Researcher: Which surface does this minibinder cover on its target, a CHRD domain-containing protein from Pseudomonadota?

The target sequence is MKINGLLKIALSLGVIAGATSALADEVKVQLAGSQEVPPVATEARGAADLVVNSDMTVSGKVTTTGVAATMAHIHIGKAGTNGPIALGLIRGAEGEWLVGPGAGFTEAQYAAYKAGELYFNVHSAEHKGGEIRGQIVPPPAGAMSPRQNY

The starting binder is QRLSFEEFLENLIENLPPEYFEDMKDLKYLAQQLKEATRPEQRAYIRQAIAQFFEANREDLQKLWRKLQ

Modelled complex:
């Protein structure tokens, strides 16, 4: 017996367009040297806005002050740890680093995002391992907002 | 036998380079993500990030290239 034409029906109902496919997390992150591992003494600061869609596409930006940034990334790592790059950011205007267009997480990276195990990192020539860092913490379950690309 | 600098950079993308210095880990992860990406926009984004890595690390990559000739 093919169990459960209900299960097949449930799978085909999964392709019916609904408002939930448009849902996204909006995440605001502050970056500072105190969050680096080990901590970095710097007056540099950063602020990030990140949109994480349920289809694992992402968009956003980081703005920085007081740092001559050479690169910026999202990395996999819990607070207090360092880890590999998840996503490279693209240099925008002065002091601006972009996530997207076209950026996305793999399934493993999306799971790390949901676990709060991703962080922004901004690198400089003086601090190649990073000068300012901010942990990406997903919003509480059930918090929803309209989708906007940054 | 000898690669131009541009051929050296392409070889790094295609062959998932050995780690000759600590910064090569980031390129390795980007190159792997490029191979795994399924959407054209995602691949274009990752290629742009790789190009930016090369620009940010050009001097170190040129030194490595000369050492390996």
């Amino acid at each position: 017996m093919k169990i459960n034409g209900l299960l097949k029906i449930a799978l085909s109902l999964g392709v019916i367009a609904g408002a939930t496919s448009a849902l996204a997390d909006e995440v605001k992150v502050q970056l500072a040297g105190s969050q680096e591992v080990p901590p970095v003494a710097t007056e540099a600061r950063g602020a990030a806005d990140l949109v994480v869609n349920s289809d694992m596409t992402v968009s956003g930006k980081v703005t920085t002050t007081g740092v001559a940034a050479t690169m910026a990334h999202i990395h996999i790592g819990k607070a207090g740890t360092n880890g590999p790059i998840a996503l490279g950011l693209i240099r925008g205007a002065e002091g601006e680093w972009l996530v997207g267009p076209g950026a996305g997480f793999t399934e493993a990276q999306y799971a790390a995002y949901k676990a709060g195990e991703l962080y922004f990192n901004v690198h400089s020539a003086e601090h190649k391992g990073g000068e300012i860092r901010g942990q990406i913490v997903p919003p509480p379950a059930g918090a929803m907002s309209p989708r906007q690309n940054y | 036998q000898r690669l131009s600098f541009e051929e050296f950079l392409e070889n790094l993308i295609e062959n998932l380079p050995p780690e000759y210095f600590e910064d090569m880990k980031d390129l390795k992860y980007l190159a792997q993500q490029l191979k795994e990406a399924t959407r054209p926009e995602q691949r274009a984004y990752i290629r742009q990030a790789i190009a930016q890595f090369f620009e940010a690390n050009r001097e170190d990559l040129q030194k490595l290239w000369r050492k390996l000739q």

Modeller: It covers a patch of strands and loops offering hydrophobic side chains and exposed backbone. Binder helix 2 lies against target Pro84 and Ile85, while helix 3 crosses target Gly102, Ile90 and Met71 and reaches Lys128. All structures and outcomes here are computed, with nothing measured experimentally.

Researcher: What does p.Tyr45Glu/p.Ala49Arg/p.Phe53Leu do in binder helix 3?

Modeller: It scores far below the start. The original residues touch target Ile90, Gly88 and Met71, respectively. Adding charges there may be costly, but the variant has no reliable pose to inspect.

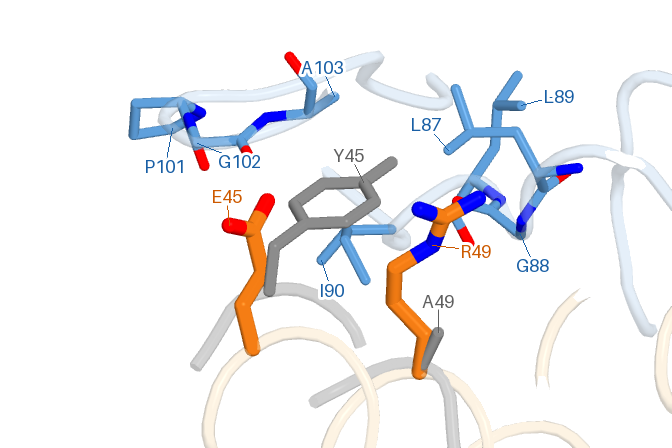
Overlaid on the starting pose, p.Tyr45Glu/p.Ala49Arg appears near target Gly88 and Ile90, with old side chains gray, new ones orange and target residues blue. Dashes in these pictures mark polar contacts in a single prediction; the description keeps to bonds found in a majority of the models.

Researcher: And p.Asp26Leu/p.Gln48Ile, in helices 2 and 3?

Modeller: The pair is predicted to be very harmful. Binder Asp26 rests against target Ile85, and binder Gln48 against target Ile90. Despite those greasy partners, the hydrophobic replacements leave the binder's placement uncertain.

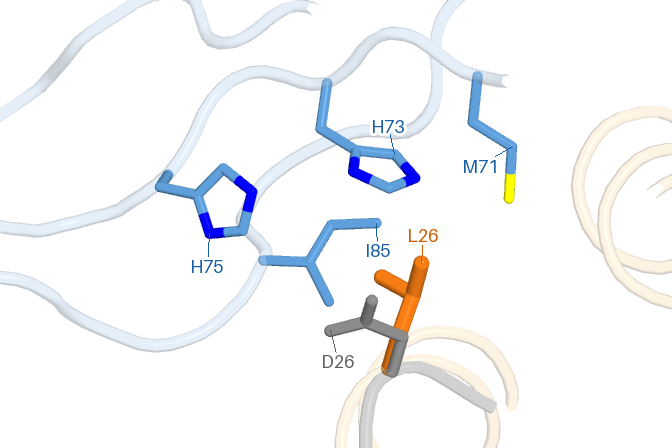
Mutation p.Asp26Leu is overlaid on the starting pose near target His73 and Ile85.

Researcher: What about p.Tyr45Asn alone?

Modeller: It scores above the start and becomes the current lead. Tyrosine hydrogen-bonds to the target's Gly88 backbone and spreads over Ile90 and the Gly100 loop. Asparagine still touches target Gly100 but bonds to the Pro101 backbone, suggesting that a short amide suits this loop. Binder Arg39 also gains a bond to target Gly102, though binder Ala49 and Gln52 lose some packing.

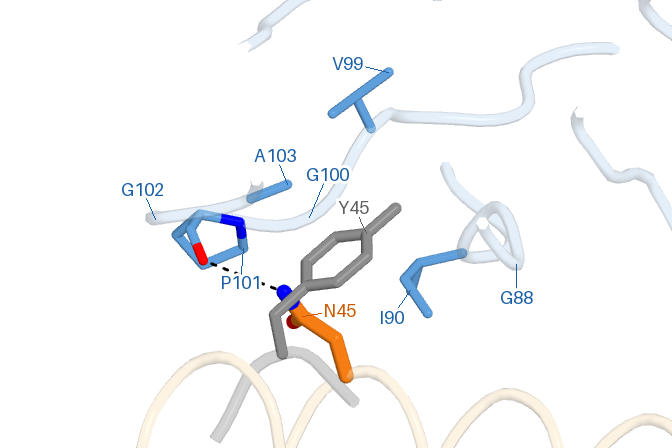
Mutation p.Tyr45Asn is shown with target Gly88, Gly100 and Pro101.

Researcher: How does p.Asn15Tyr/p.Glu36Arg/p.Asn45Ala fare, across three helices?

Modeller: It scores far below the current lead. Alanine cannot make the side-chain bond to target Pro101, and no dependable pose emerges. Binder Asn15 and Glu36 lack steady target contacts, but their mutations may contribute.

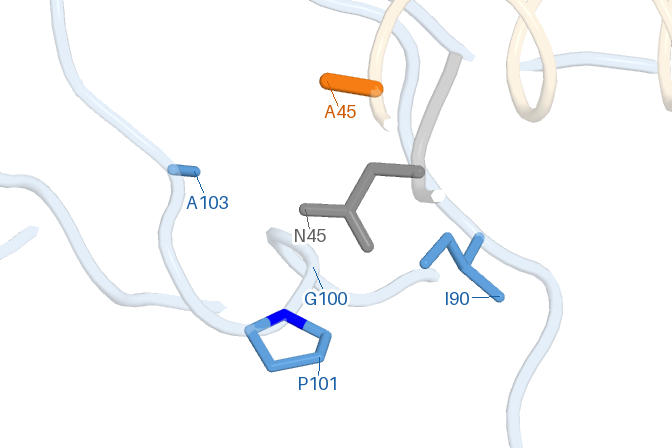
Target Gly100 and Pro101 appear beside p.Asn45Ala.

Researcher: What of p.Glu41Tyr/p.Phe53Trp, both in helix 3?

Modeller: That is predicted to be strongly harmful. Binder Glu41 grazes target Pro101 and Gly102, while binder Phe53 meets target Met71. The larger rings may not fit, though the resulting complex is too uncertain to tell.

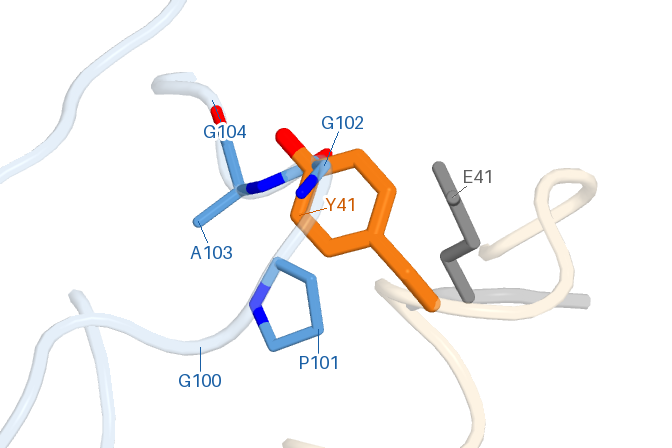
Mutation p.Glu41Tyr is superposed on the lead's pose by target Pro101 and Gly102.

Researcher: And p.Glu41Ala by itself?

Modeller: It scores below the current lead. Alanine still brushes target Pro101 but no longer Gly102. Such faint contacts hardly explain the drop; glutamate's charge might matter.

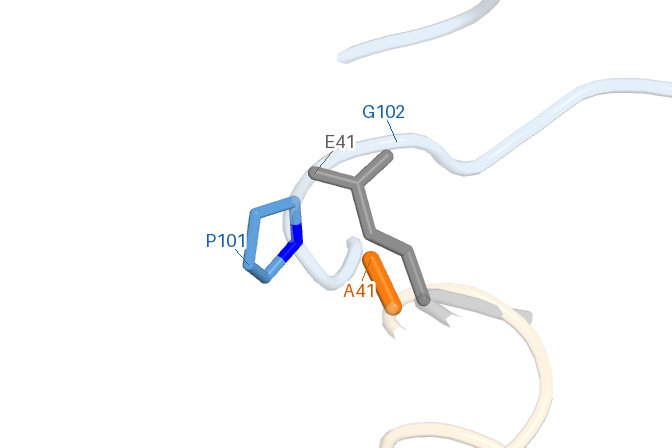
Mutation p.Glu41Ala is drawn with target Pro101 and Gly102.

Researcher: What happens with p.Leu30Ala/p.Glu41Pro/p.Gln42Tyr?

Modeller: The variant scores far below the current lead and cannot be placed reliably. In helix 2 it trims Leu30, which leans on target Ile85. Proline may disturb helix 3, where binder Gln42 has no steady contact to lose.

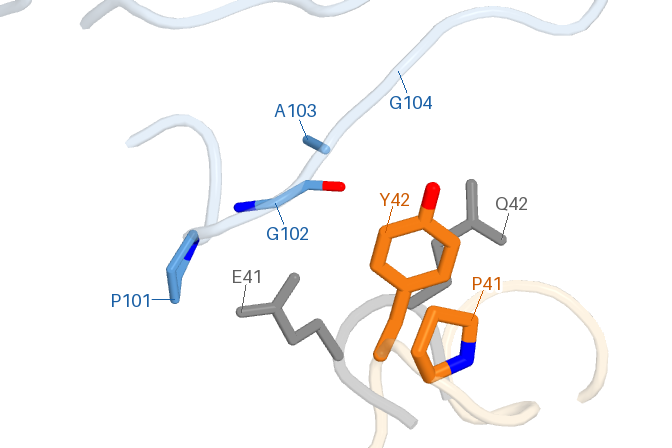
Mutations p.Glu41Pro/p.Gln42Tyr are laid onto the lead's pose near target Pro101 and Gly102.

Researcher: And with p.Arg39Tyr/p.Glu41Leu/p.Asn45Ser?

Modeller: Together they are predicted to be very harmful. Binder Arg39, in a loop, and Asn45 bond to the target backbone at Gly102 and Pro101. Replacing both may release that loop, but the new arrangement is unresolved.

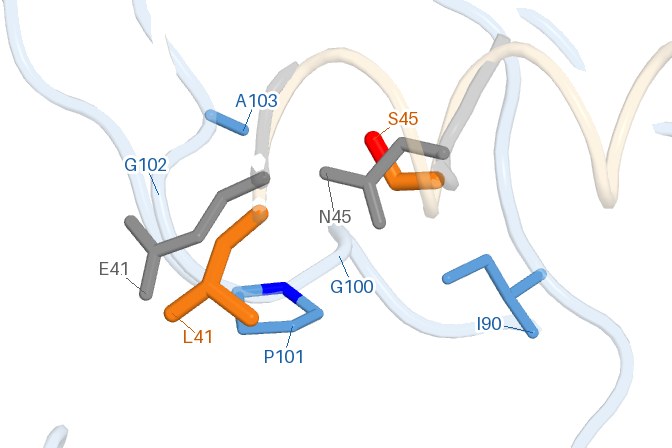
Mutations p.Glu41Leu/p.Asn45Ser appear with target Pro101 and Gly102.

Researcher: How about p.Tyr29Phe/p.Asn45Asp/p.Gln52Ile?

Modeller: It scores far below the current lead, without a trustworthy pose. Phenylalanine retains the helix 2 ring that meets target Pro84 and Ile85. Aspartate and isoleucine, however, lack the amide donors that bond to the target backbone at Pro101, Leu89 and Arg91, a possible cost.

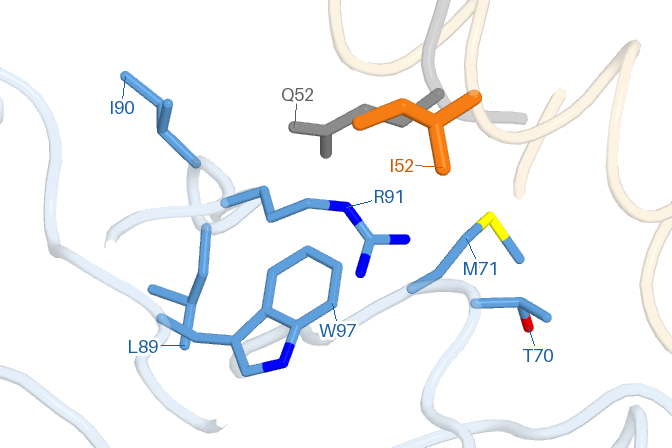
Mutation p.Gln52Ile is shown near target Leu89 and Arg91.

Researcher: Where does p.Leu30Met/p.Glu41Ile/p.Ala56Lys land?

Modeller: It scores far below the current lead, with its docking uncertain. Binder Ala56, in helix 3, sits against target Thr70 and Met71, where lysine may be crowded. The changes beside target Ile85 and Pro101 could also be responsible.

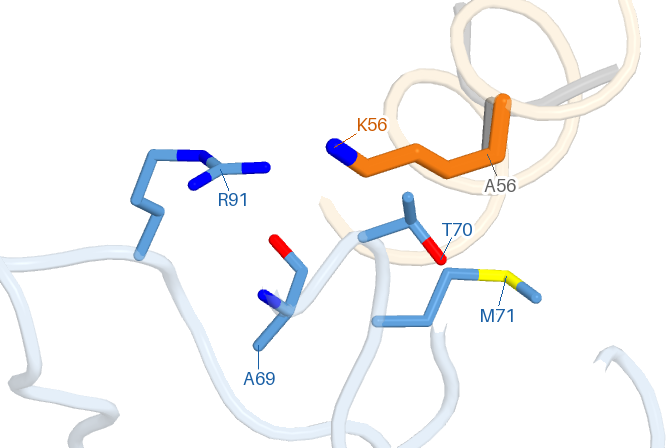
Mutation p.Ala56Lys is overlaid on the lead's pose beside target Thr70 and Met71.

Researcher: What does p.Tyr29Ser/p.Asp60His do?

Modeller: It is predicted to be highly harmful. Serine trades ring packing for a bond to the target's Ile85 backbone, while histidine, in helix 3, loses the salt bridge to target Lys128. Bonds to target Ala86 and Arg91 also disappear. The lost charge pair is a plausible cause, though not isolated.

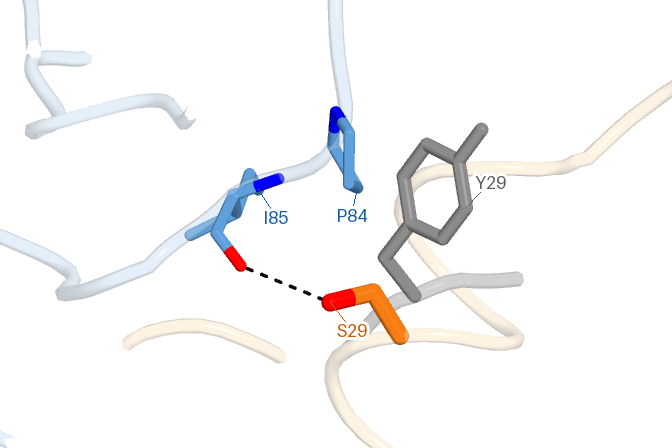
Target Pro84 and Ile85 are drawn with p.Tyr29Ser.

Researcher: And p.Tyr29Ser/p.Gln33Leu/p.Ala49Asn?

Modeller: This is predicted to be helpful, and all three carry forward. Binder Ser29 now bonds to target Ile85 while keeping contact with Pro84. Leucine, in helix 2, exchanges glutamine's bonds to target Ile85 and Ala86 for hydrophobic contact with Ile85. Where alanine only grazes the target strand, asparagine fits against Gly88 and bonds to the Leu89 backbone. Their separate contributions are unknown.

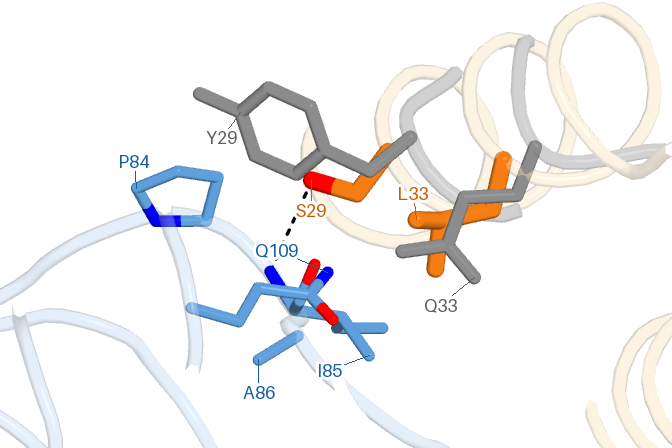
Mutations p.Tyr29Ser/p.Gln33Leu appear beside target Pro84, Ile85 and Ala86.

Researcher: From there, what about p.Asn45Ser/p.Gln52Val?

Modeller: It scores below the current lead. Bonds to the target backbone at Pro101, Leu89 and Arg91 vanish. Serine merely skims target Ile90, and valine target Thr70 and Met71, apparently too little to compensate.

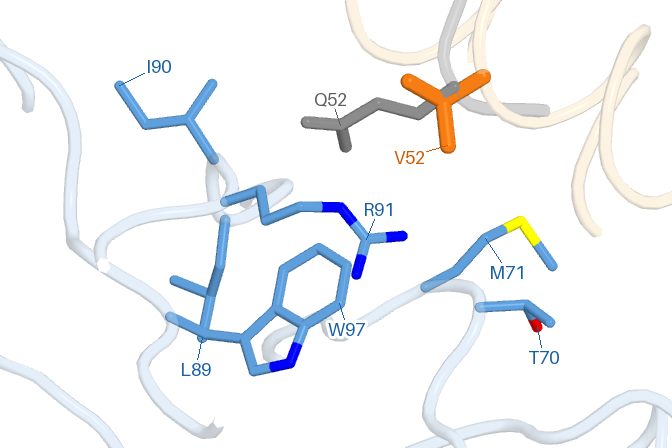
Mutation p.Gln52Val is shown among target Thr70, Met71, Leu89 and Arg91.

Researcher: And p.Leu33Ile/p.Ala56Ser?

Modeller: These are predicted to be very harmful. Isoleucine keeps target Ile85 and adds Ala86, while serine keeps target Met71 but loses Thr70. Farther away, binder Arg39 and Asn45 lose contacts with target Gly102 and Gly100, suggesting that small substitutions shift the whole binder.

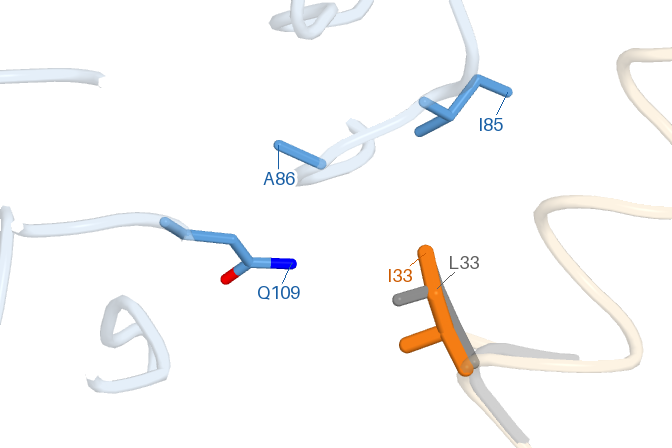
Mutation p.Leu33Ile appears with target Ile85 and Ala86.

Researcher: How does p.Leu30Phe/p.Leu33Phe/p.Phe53Met compare?

Modeller: It scores far below the current lead and yields no convincing pose. Both leucines touch target Ile85, where two rings may be too bulky, and the aromatic partner of target Met71 goes as well.

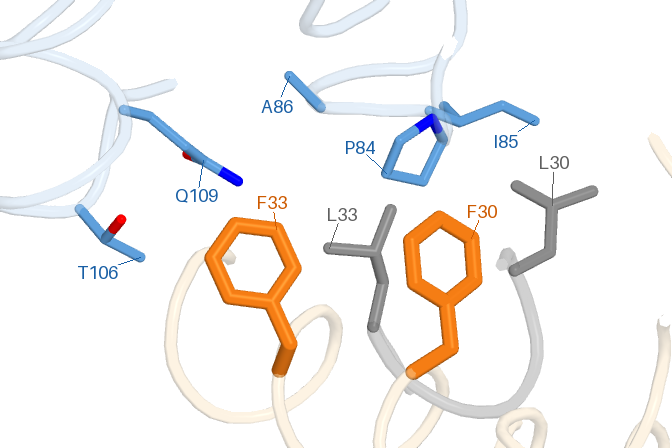
Mutations p.Leu30Phe/p.Leu33Phe are superposed on the lead's pose around target Ile85.

Researcher: What about p.Phe21Glu/p.Gln52Asp?

Modeller: It scores above the current lead and replaces it. Binder position 21, in helix 2, has no steady target contact either way. Aspartate gives up the bonds to target Leu89 and Arg91 and only brushes Thr70, Met71 and Trp97. Binder Ala56 leaves target Met71, but binder Gln42 and Asn45 gain contacts with target Gly102 and Ile90. The benefit may come from helix 3 resettling.

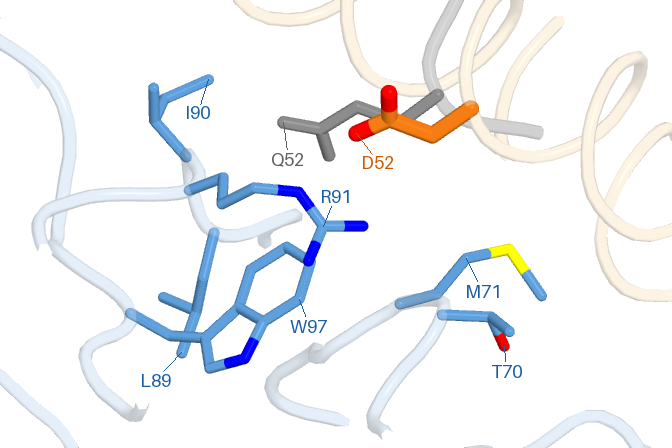
Target Thr70, Met71 and Trp97 are shown with p.Gln52Asp.

Researcher: And p.Leu33Ile/p.Asn45Gln/p.Ala56Met?

Modeller: The combination is predicted to be strongly harmful. The new residues retain contacts with target Ile85, Pro101 and Thr70, yet binder Glu41, Gln42 and Gln48 lose theirs. Longer side chains may prop helix 3 away.

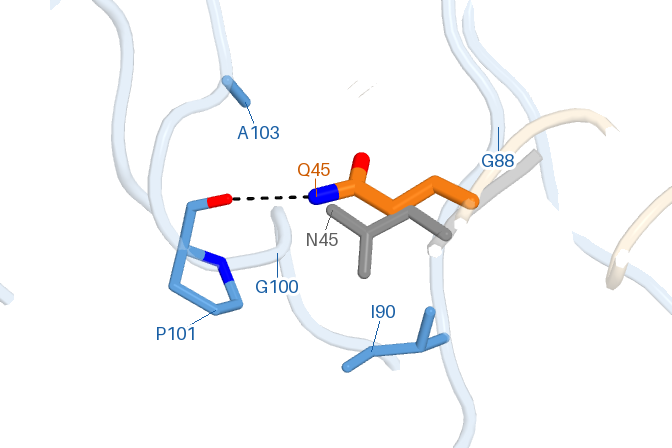
Mutation p.Asn45Gln is drawn near target Ile90, Gly100 and Pro101.

Researcher: What comes of p.Ser29Lys/p.Glu41Tyr?

Modeller: It scores far below the current lead. Large residues replace the serine bonded to target Ile85 and the glutamate against target Pro101. Crowding is possible, but there is no reliable pose to confirm it.

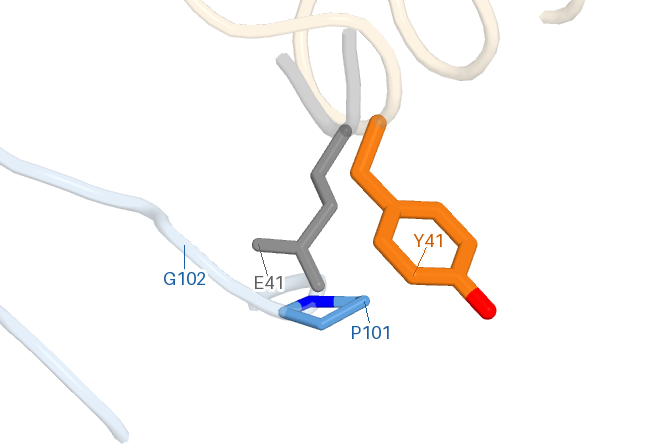
Mutation p.Glu41Tyr is laid onto the lead's pose beside target Pro101 and Gly102.

Researcher: And p.Asp26Gln?

Modeller: It is predicted to be very harmful. Aspartate rests on target Ile85, whereas glutamine bonds to target His123 and the Lys128 backbone, and binder Asp23 gains a salt bridge to that lysine. These added contacts do not explain the decline.

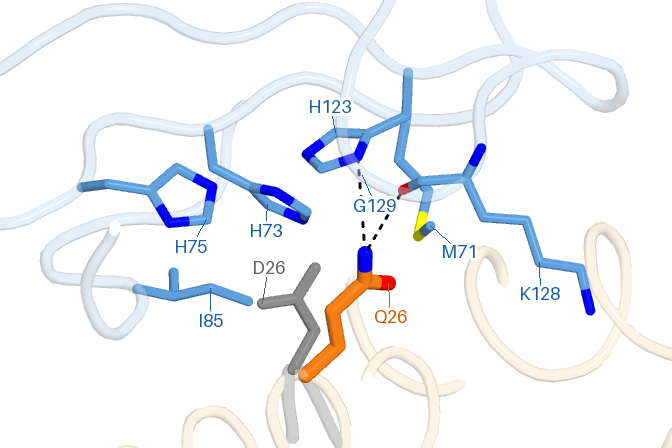
Mutation p.Asp26Gln appears with target Ile85, His123 and Lys128.

Researcher: Which design is best overall?

Modeller: The one carrying p.Phe21Glu/p.Tyr29Ser/p.Gln33Leu/p.Tyr45Asn/p.Ala49Asn/p.Gln52Asp scores far above the start, with a confidently predicted interface.

Its sequence is QRLSFEEFLENLIENLPPEYEEDMKDLKSLAQLLKEATRPEQRANIRQNIADFFEANREDLQKLWRKLQ

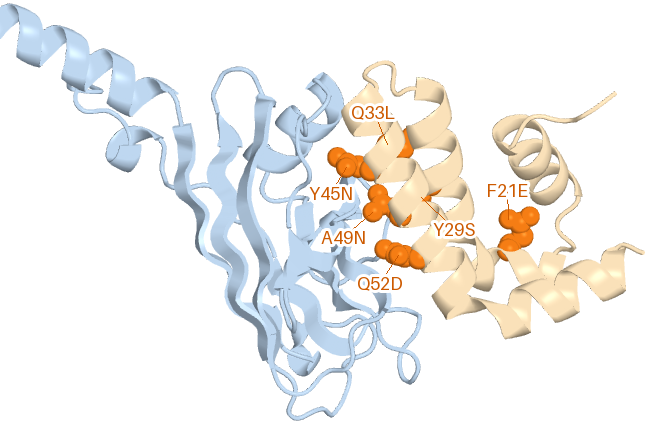
The final complex shows the target in pale blue and the binder in pale orange, with side chains changed from the start as orange spheres.

Researcher: So what does this target want from a binder?

Modeller: The predictions favor compact polar side chains that reach exposed backbone: binder Ser29, Asn45 and Asn49 bond to target Ile85, Pro101 and Leu89, joined by binder Gln42 at target Gly102. Only Asn45 has its benefit isolated. They also favor binder Leu30 and Leu33 around target Ile85, with binder Gln48, Phe53 and a small Ala56 against target Ile90, Met71 and Thr70. Acidic residues are preferred at binder positions 26 and 41, as single mutations indicate, and probably at 60, opposite target Lys128.

They disfavor extra bulk around target Ile85, longer side chains at binder positions 45 and 56, and losing Asn45, although those warnings rest on combined mutations. Added contacts alone do not ensure better predicted binding.